# Tuning a minibinder against a bacteriophage protein

The target, a bacteriophage protein from Enterobacterales: MTKEKLVSIHVHTPFKLTHADNSVQEFGKGRHNVPEAVATHWFVEAHTEALGDYTQPNIDEVGAQRITELEAKVTELQRLLELEQDKVAEQTEQLQAAAAGLVERNDQISELNAQVAELTARLEKTNGAAKK

The starting 63-residue binder: MSSLERRVERLEAKRRALRRASRQIEAALRRIESSGVGPEEARRLIRQANENVRRNERIARSL

Predicted structure:
Amino acid sequence: MTKEKLVSIHVHTPFKLTHADNSVQEFGKGRHNVPEAVATHWFVEAHTEALGDYTQPNIDEVGAQRITELEAKVTELQRLLELEQDKVAEQTEQLQAAAAGLVERNDQISELNAQVAELTARLEKTNGAAKK
Amino acid sequence: MSSLERRVERLEAKRRALRRASRQIEAALRRIESSGVGPEEARRLIRQANENVRRNERIARSL
Repeated sequence: MTKEKLVSIHVHTPFKLTHADNSVQEFGKGRHNVPEAVATHWFVEAHTEALGDYTQPNIDEVGAQRITELEAKVTELQRLLELEQDKVAEQTEQLQAAAAGLVERNDQISELNAQVAELTARLEKTNGAAKK
Repeated sequence: MSSLERRVERLEAKRRALRRASRQIEAALRRIESSGVGPEEARRLIRQANENVRRNERIARSL
């Protein structure tokens, strides 16, 4: 009777469970190893996602360490991803502003060139009229 | 845990895509800053940046 099988669950919403002996167990968000009878309880299932059987410490310790490492890596990658998304958005705004300014400057140069051409034509007319 | 490993791989791929987009935007900004870019190239750079942003937004929505 000492081999109670444990399973891993992921608690997505914190909750409290009252056992048949009236003891209260709190489950915070994250990973827990619980007896199978607890993991299959309807109230527990409503707040959790099953991750599989929890096995004995020797091989289980290596597997649990890898799962913990992967979970930490997911958290860190999500943090970095949010920072990198913000950076790309900011850089994109900078690029759009710089490119739009360049296009606007070139439009202004084109208009100035047209004005110079018109003024040049007027001067040639005036000079031509003066000679005649 | 195959599920966790796949999630890590997807997140790492999304990070690589964002860093690639950031490098492309930085290179475009440097070209504009050096005054070596005409209006046709500037329009092309805007189109490329907008496409990268839409691609990265699609990747972010799939998280």

The site is a helical stretch of the target from Arg66 to Asn106, where leucines and valines lie among charged and polar side chains. The binder's first helix follows most of this stretch, and its second meets the C-terminal part. All structures and effects on binding here are computational predictions, not measurements.

Each variant is built from, and compared with, the best design so far. Its changes carry forward only if it does better.

## 1. I32L

Judge the I32L variant: does predicted binding drop?

Prediction: No, it holds about steady. On the first helix, leucine keeps the target's Ala98 and Ala99 and trades Leu102 for Leu95, apparently an even hydrophobic exchange.

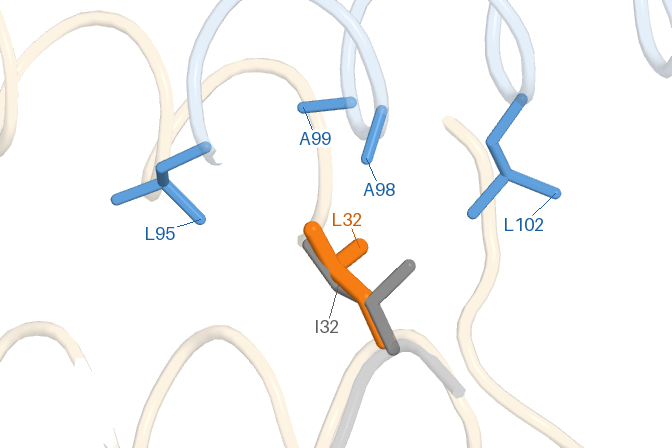
I32L beside target Leu95, Ala98, Ala99 and Leu102, with the old side chain gray, the new one orange and target residues blue. These views use one predicted model apiece and draw its polar contacts as dashes; the text counts only contacts that most of the models share.

## 2. E57R

Does modelled binding get worse or better with E57R?

Prediction: Most likely neither. The charge reverses at this second-helix position, but neither side chain makes lasting contact with the target.

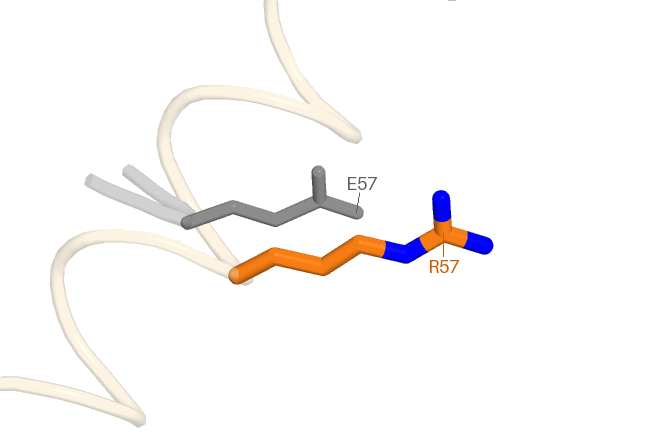
E57R, with no target residue near enough to show.

## 3. S22R, E26D, L63H

What happens to computed affinity when S22R, E26D and L63H are introduced?

Prediction: It falls sharply. Binder Ser22 and Glu26 start out hydrogen-bonded to target Gln91, with Glu26 also salt-bridged to target Lys87. The binder's terminal Leu63 touches target Leu81. The variant cannot be placed reliably. Bulky arginine and short aspartate may disrupt the polar contacts, but no single change can be blamed.

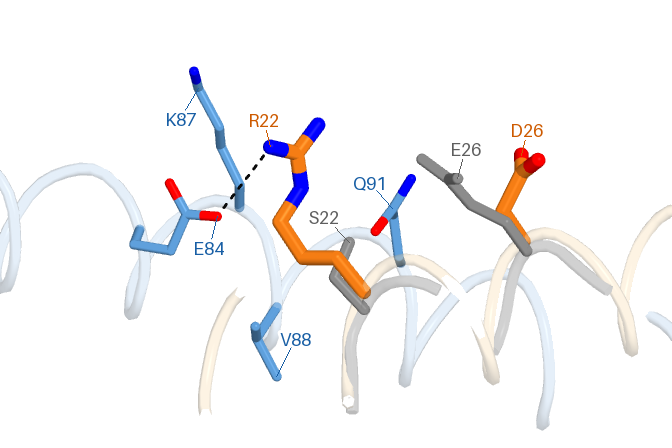
S22R and E26D with target Glu84, Lys87, Val88 and Gln91.

## 4. R15N

What is the expected affinity change for R15N?

Prediction: A decrease. Binder Arg15, midway along the first helix, lies against the target's Leu80 and Leu81 and forms a salt bridge with its Glu84. Short, neutral asparagine keeps only Leu81, and binder Glu26 loses its hydrogen bond to target Gln91. Both reach and charge seem to matter.

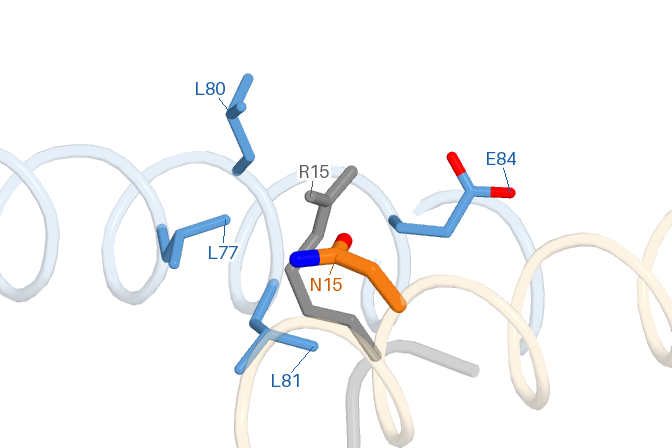
R15N with target Leu77, Leu80, Leu81 and Glu84.

## 5. R7V, S22Q, A42F

Do R7V, S22Q and A42F reduce the binder's predicted affinity?

Prediction: Yes, greatly. Beforehand, binder Arg7 rests on target Val74, binder Ser22 bonds to target Gln91, and binder Ala42 grazes target Ala99, Leu102 and Val103. The larger glutamine or phenylalanine might crowd the interface, but there is no dependable arrangement to inspect.

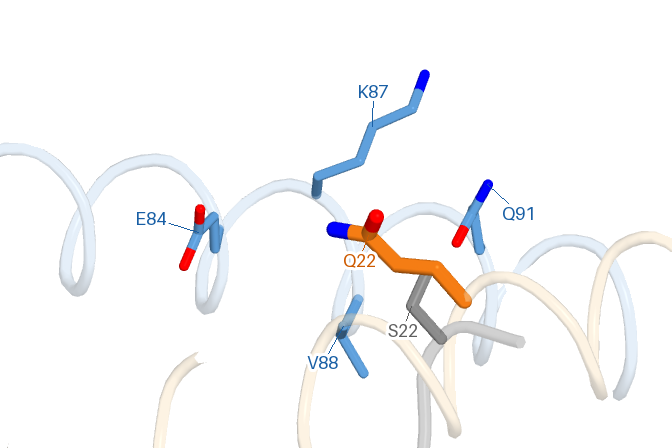
S22Q with target Glu84, Lys87, Val88 and Gln91.

## 6. R19F, I25G, P39Y

Consider R19F, I25G and P39Y together: does modelled binding drop?

Prediction: Yes, steeply. Originally, binder Ile25 nestles against target Gln91, Thr92 and Leu95, binder Arg19 brushes target Glu84, and binder Pro39 meets target Asn106. Glycine removes a packing side chain and tends to destabilize helices. That is only one possible cause, since the changes come together and the new placement is uncertain.

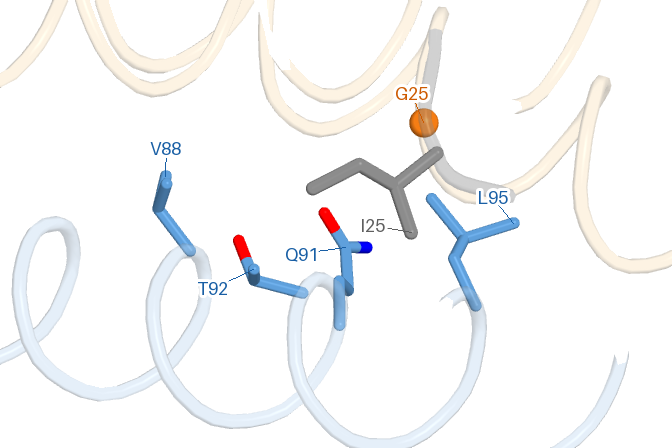
I25G with target Val88, Gln91, Thr92 and Leu95.

## 7. L18F

Is binding expected to get worse or better with L18F?

Prediction: Better, most likely. Binder Leu18, central in the first helix, touches target Leu81, Glu84, Gln85 and Val88. Phenylalanine keeps all but Glu84. It gains no new partner, so the benefit may come from its broad ring covering the hydrophobic surface more fully. L18F is carried forward.

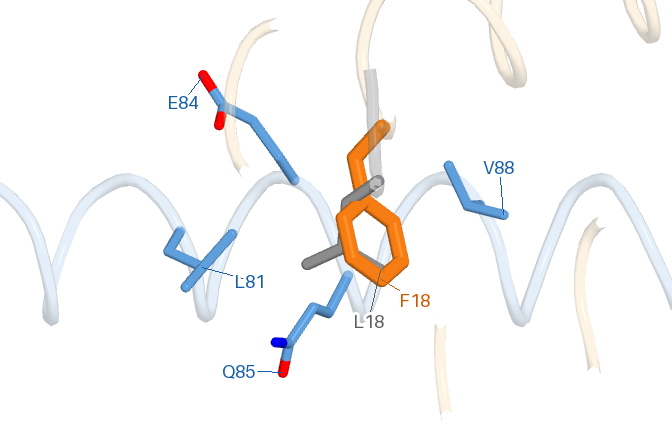
L18F with target Leu81, Glu84, Gln85 and Val88.

## 8. E5Y, F18R, L29F

What happens to predicted affinity with E5Y, F18R and L29F?

Prediction: It falls a long way. Tyrosine gives up binder Glu5's salt bridge to target Arg66. Binder Arg18 gains a hydrogen bond to target Gln85 but leaves target Val88, while binder Phe29 adds target Ala98. Packing on the target's Leu77, Glu84 and Leu95 thins elsewhere. The losses plausibly outweigh the gains, though each change's share is unknown.

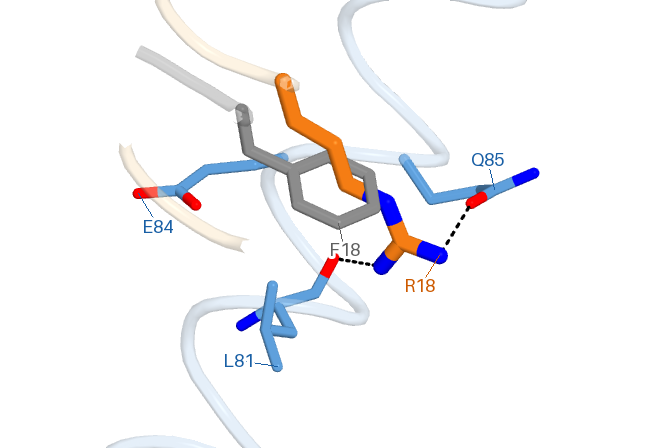
F18R with target Leu81, Glu84 and Gln85, the earlier binder overlaid on the new pose.

## 9. L4F, L11W, R15H

What affinity change is expected from L4F, L11W and R15H?

Prediction: A large decrease. Beforehand, binder Leu4 sits against target Ile67, Leu70 and Glu71, and binder Leu11 against target Val74, Leu77 and Gln78. The variant has no trustworthy bound structure. Large rings may fit these places poorly, and histidine is unlikely to preserve binder Arg15's salt bridge.

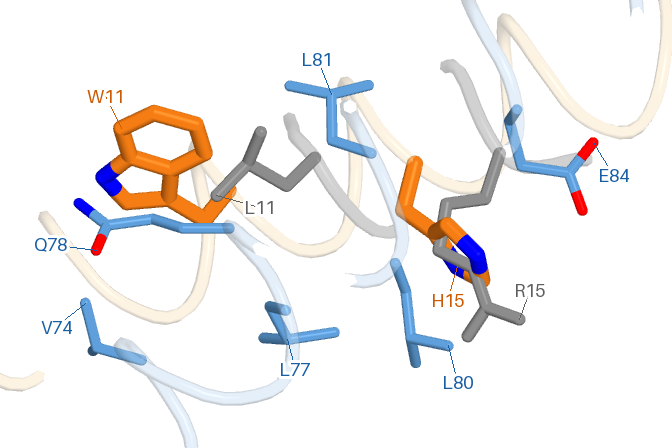
L11W and R15H with target Val74, Leu77, Gln78, Leu80, Leu81 and Glu84.

## 10. E57R with Phe18

Does E57R reduce computed affinity now that the binder carries Phe18?

Prediction: No, it leaves it much as it is. Position 57 still has no steady partner. The second helix gains contacts with target Ala99 and Val103 and loses packing on target Leu95, with no clear net effect.

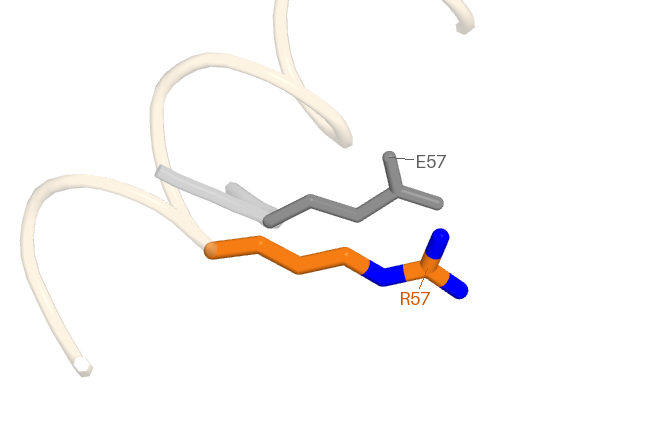
E57R, with the earlier binder overlaid and no target residue close enough to draw.

## 11. I46L

Judge the I46L variant: does predicted binding drop?

Prediction: No, it stays about level. Binder Ile46, on the second helix, only skims target Ala99 and Val103. Leucine settles against target Gln96 instead, moving similar hydrophobic bulk without evident benefit.

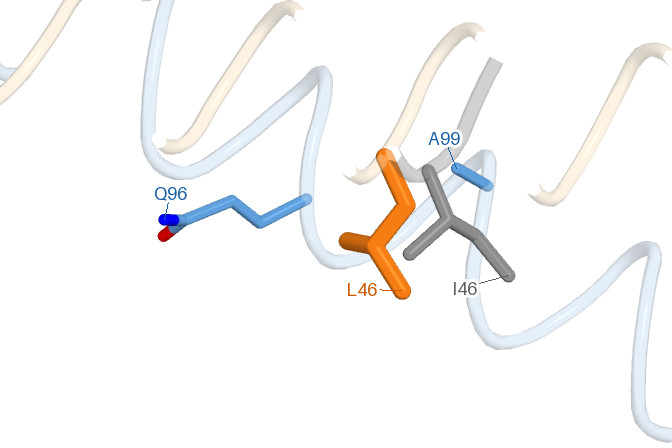
I46L with target Gln96 and Ala99, the earlier binder overlaid.

## 12. V8I

Does V8I make modelled binding worse or better?

Prediction: Probably neither. Binder Val8 touches target Lys73 and Leu77. The larger isoleucine also reaches target Leu70 and Val74, but binder Leu4 loses target Ile67, perhaps cancelling the gain.

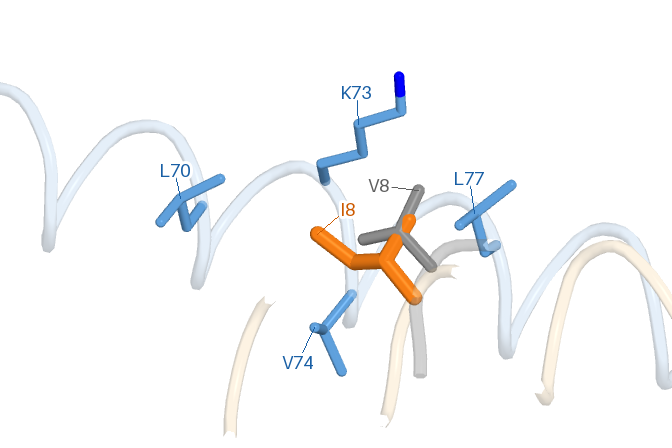
V8I with target Leu70, Lys73, Val74 and Leu77.

## 13. K14T, R43E, I46L

What happens to computed affinity when K14T, R43E and I46L enter the binder?

Prediction: It rises. Binder Thr14 keeps lysine's contact with target Leu81. On the binder's second helix, Glu43 touches target Val103 where arginine had no steady partner, and Leu46 lies against target Leu95 and Gln96. Other contacts are both gained and lost. The second helix may sit better, but I46L alone is neutral, so the gain presumably needs at least one of the other changes. All three are carried forward.

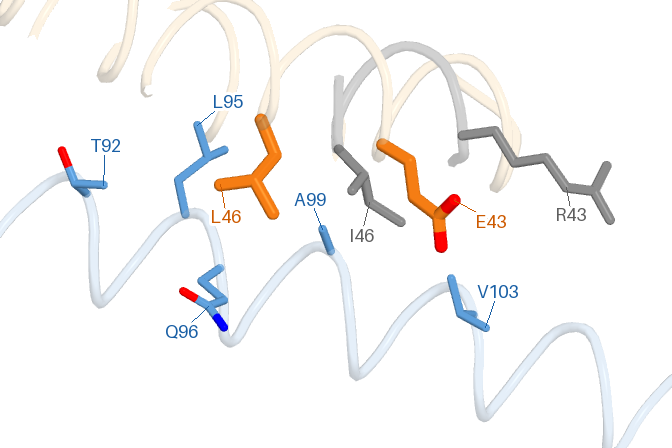
I46L and R43E with target Thr92, Leu95, Gln96, Ala99 and Val103, the earlier binder overlaid.

## 14. A28L

What is the expected affinity change for A28L?

Prediction: A decrease. Either side chain at this first-helix position touches target Leu95. With leucine, binder Ile32 and Ala42 lose target Ala99, although binder Met1 gains target Ile67. The extra bulk may prop the nearby surfaces apart.

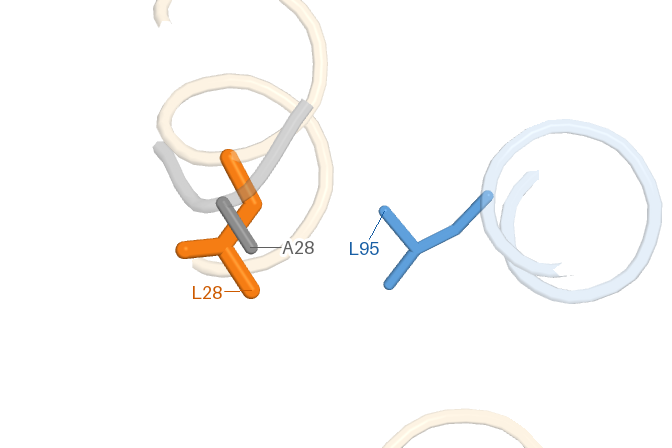
A28L with target Leu95.

## 15. V53I

Does V53I reduce predicted affinity?

Prediction: Yes, it does. On the second helix, isoleucine keeps valine's contact with target Val88 and adds target Thr92. However, binder Ile32 loses target Ala99 and Leu102, suggesting that added bulk here disturbs packing farther along.

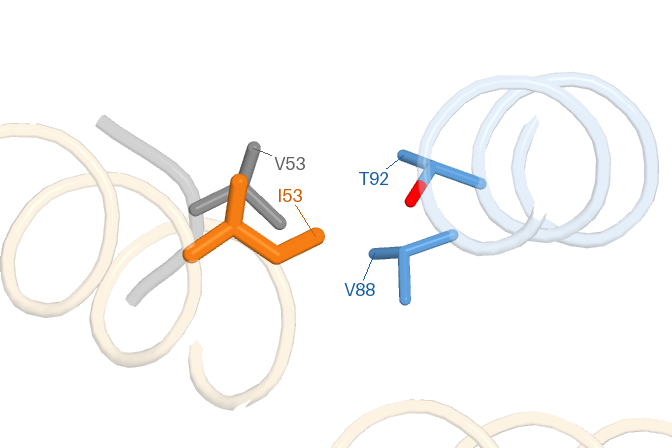
V53I with target Val88 and Thr92.

## 16. G38A

Consider G38A: does modelled binding drop?

Prediction: No, it holds roughly steady. In the loop between the binder's helices, glycine and alanine both just graze target Leu102, so the added methyl group seems to matter little.

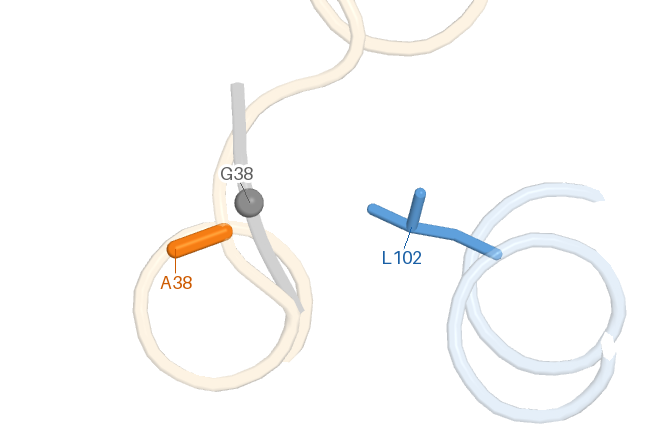
G38A with target Leu102.

## The resulting design

The best design overall is variant 13, carrying K14T, L18F, R43E and I46L. Its interface is modelled with confidence and is predicted to be far better than the starting one.

Its sequence: MSSLERRVERLEATRRAFRRASRQIEAALRRIESSGVGPEEAERLLRQANENVRRNERIARSL

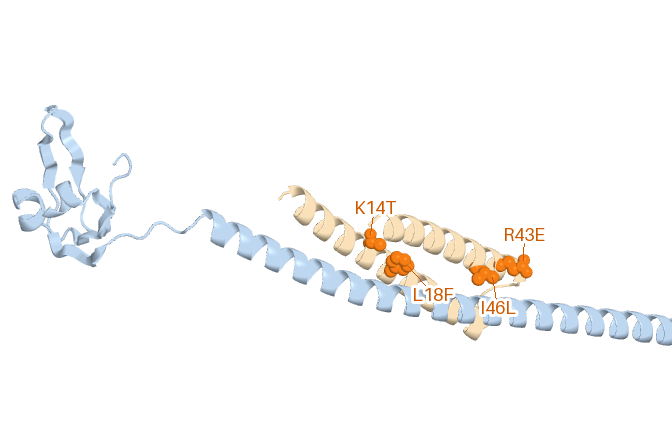
The final complex, with the target pale blue, the binder pale orange and side chains that differ from the start as orange spheres.

## What this target wants

The predictions favor a long hydrophobic stripe on the binder: Leu4, Val8, Leu11, Phe18, Ile25, Leu29 and Ile32, following the target from Ile67 to Leu102. The clearest preference is for phenylalanine over leucine at position 18, facing target Leu81 and Val88. Positions 8, 32 and 46 tolerate similar aliphatic side chains.

Polar contacts border this stripe. Binder Glu5 and Glu12 pair with target Arg66 and Lys73, binder Arg15 and Arg19 with target Glu84, and binder Ser22 and Glu26 with target Gln91. Only position 15 among these is tested alone, and there long, positive arginine is favored over asparagine. The binder's Thr14, Glu43 and Leu46 are favored as a set.

The predictions argue against added bulk at binder positions 28 and 53, and against combinations that sharply alter the size or charge of stripe residues or their polar neighbors. An added contact can cost packing elsewhere along the helix.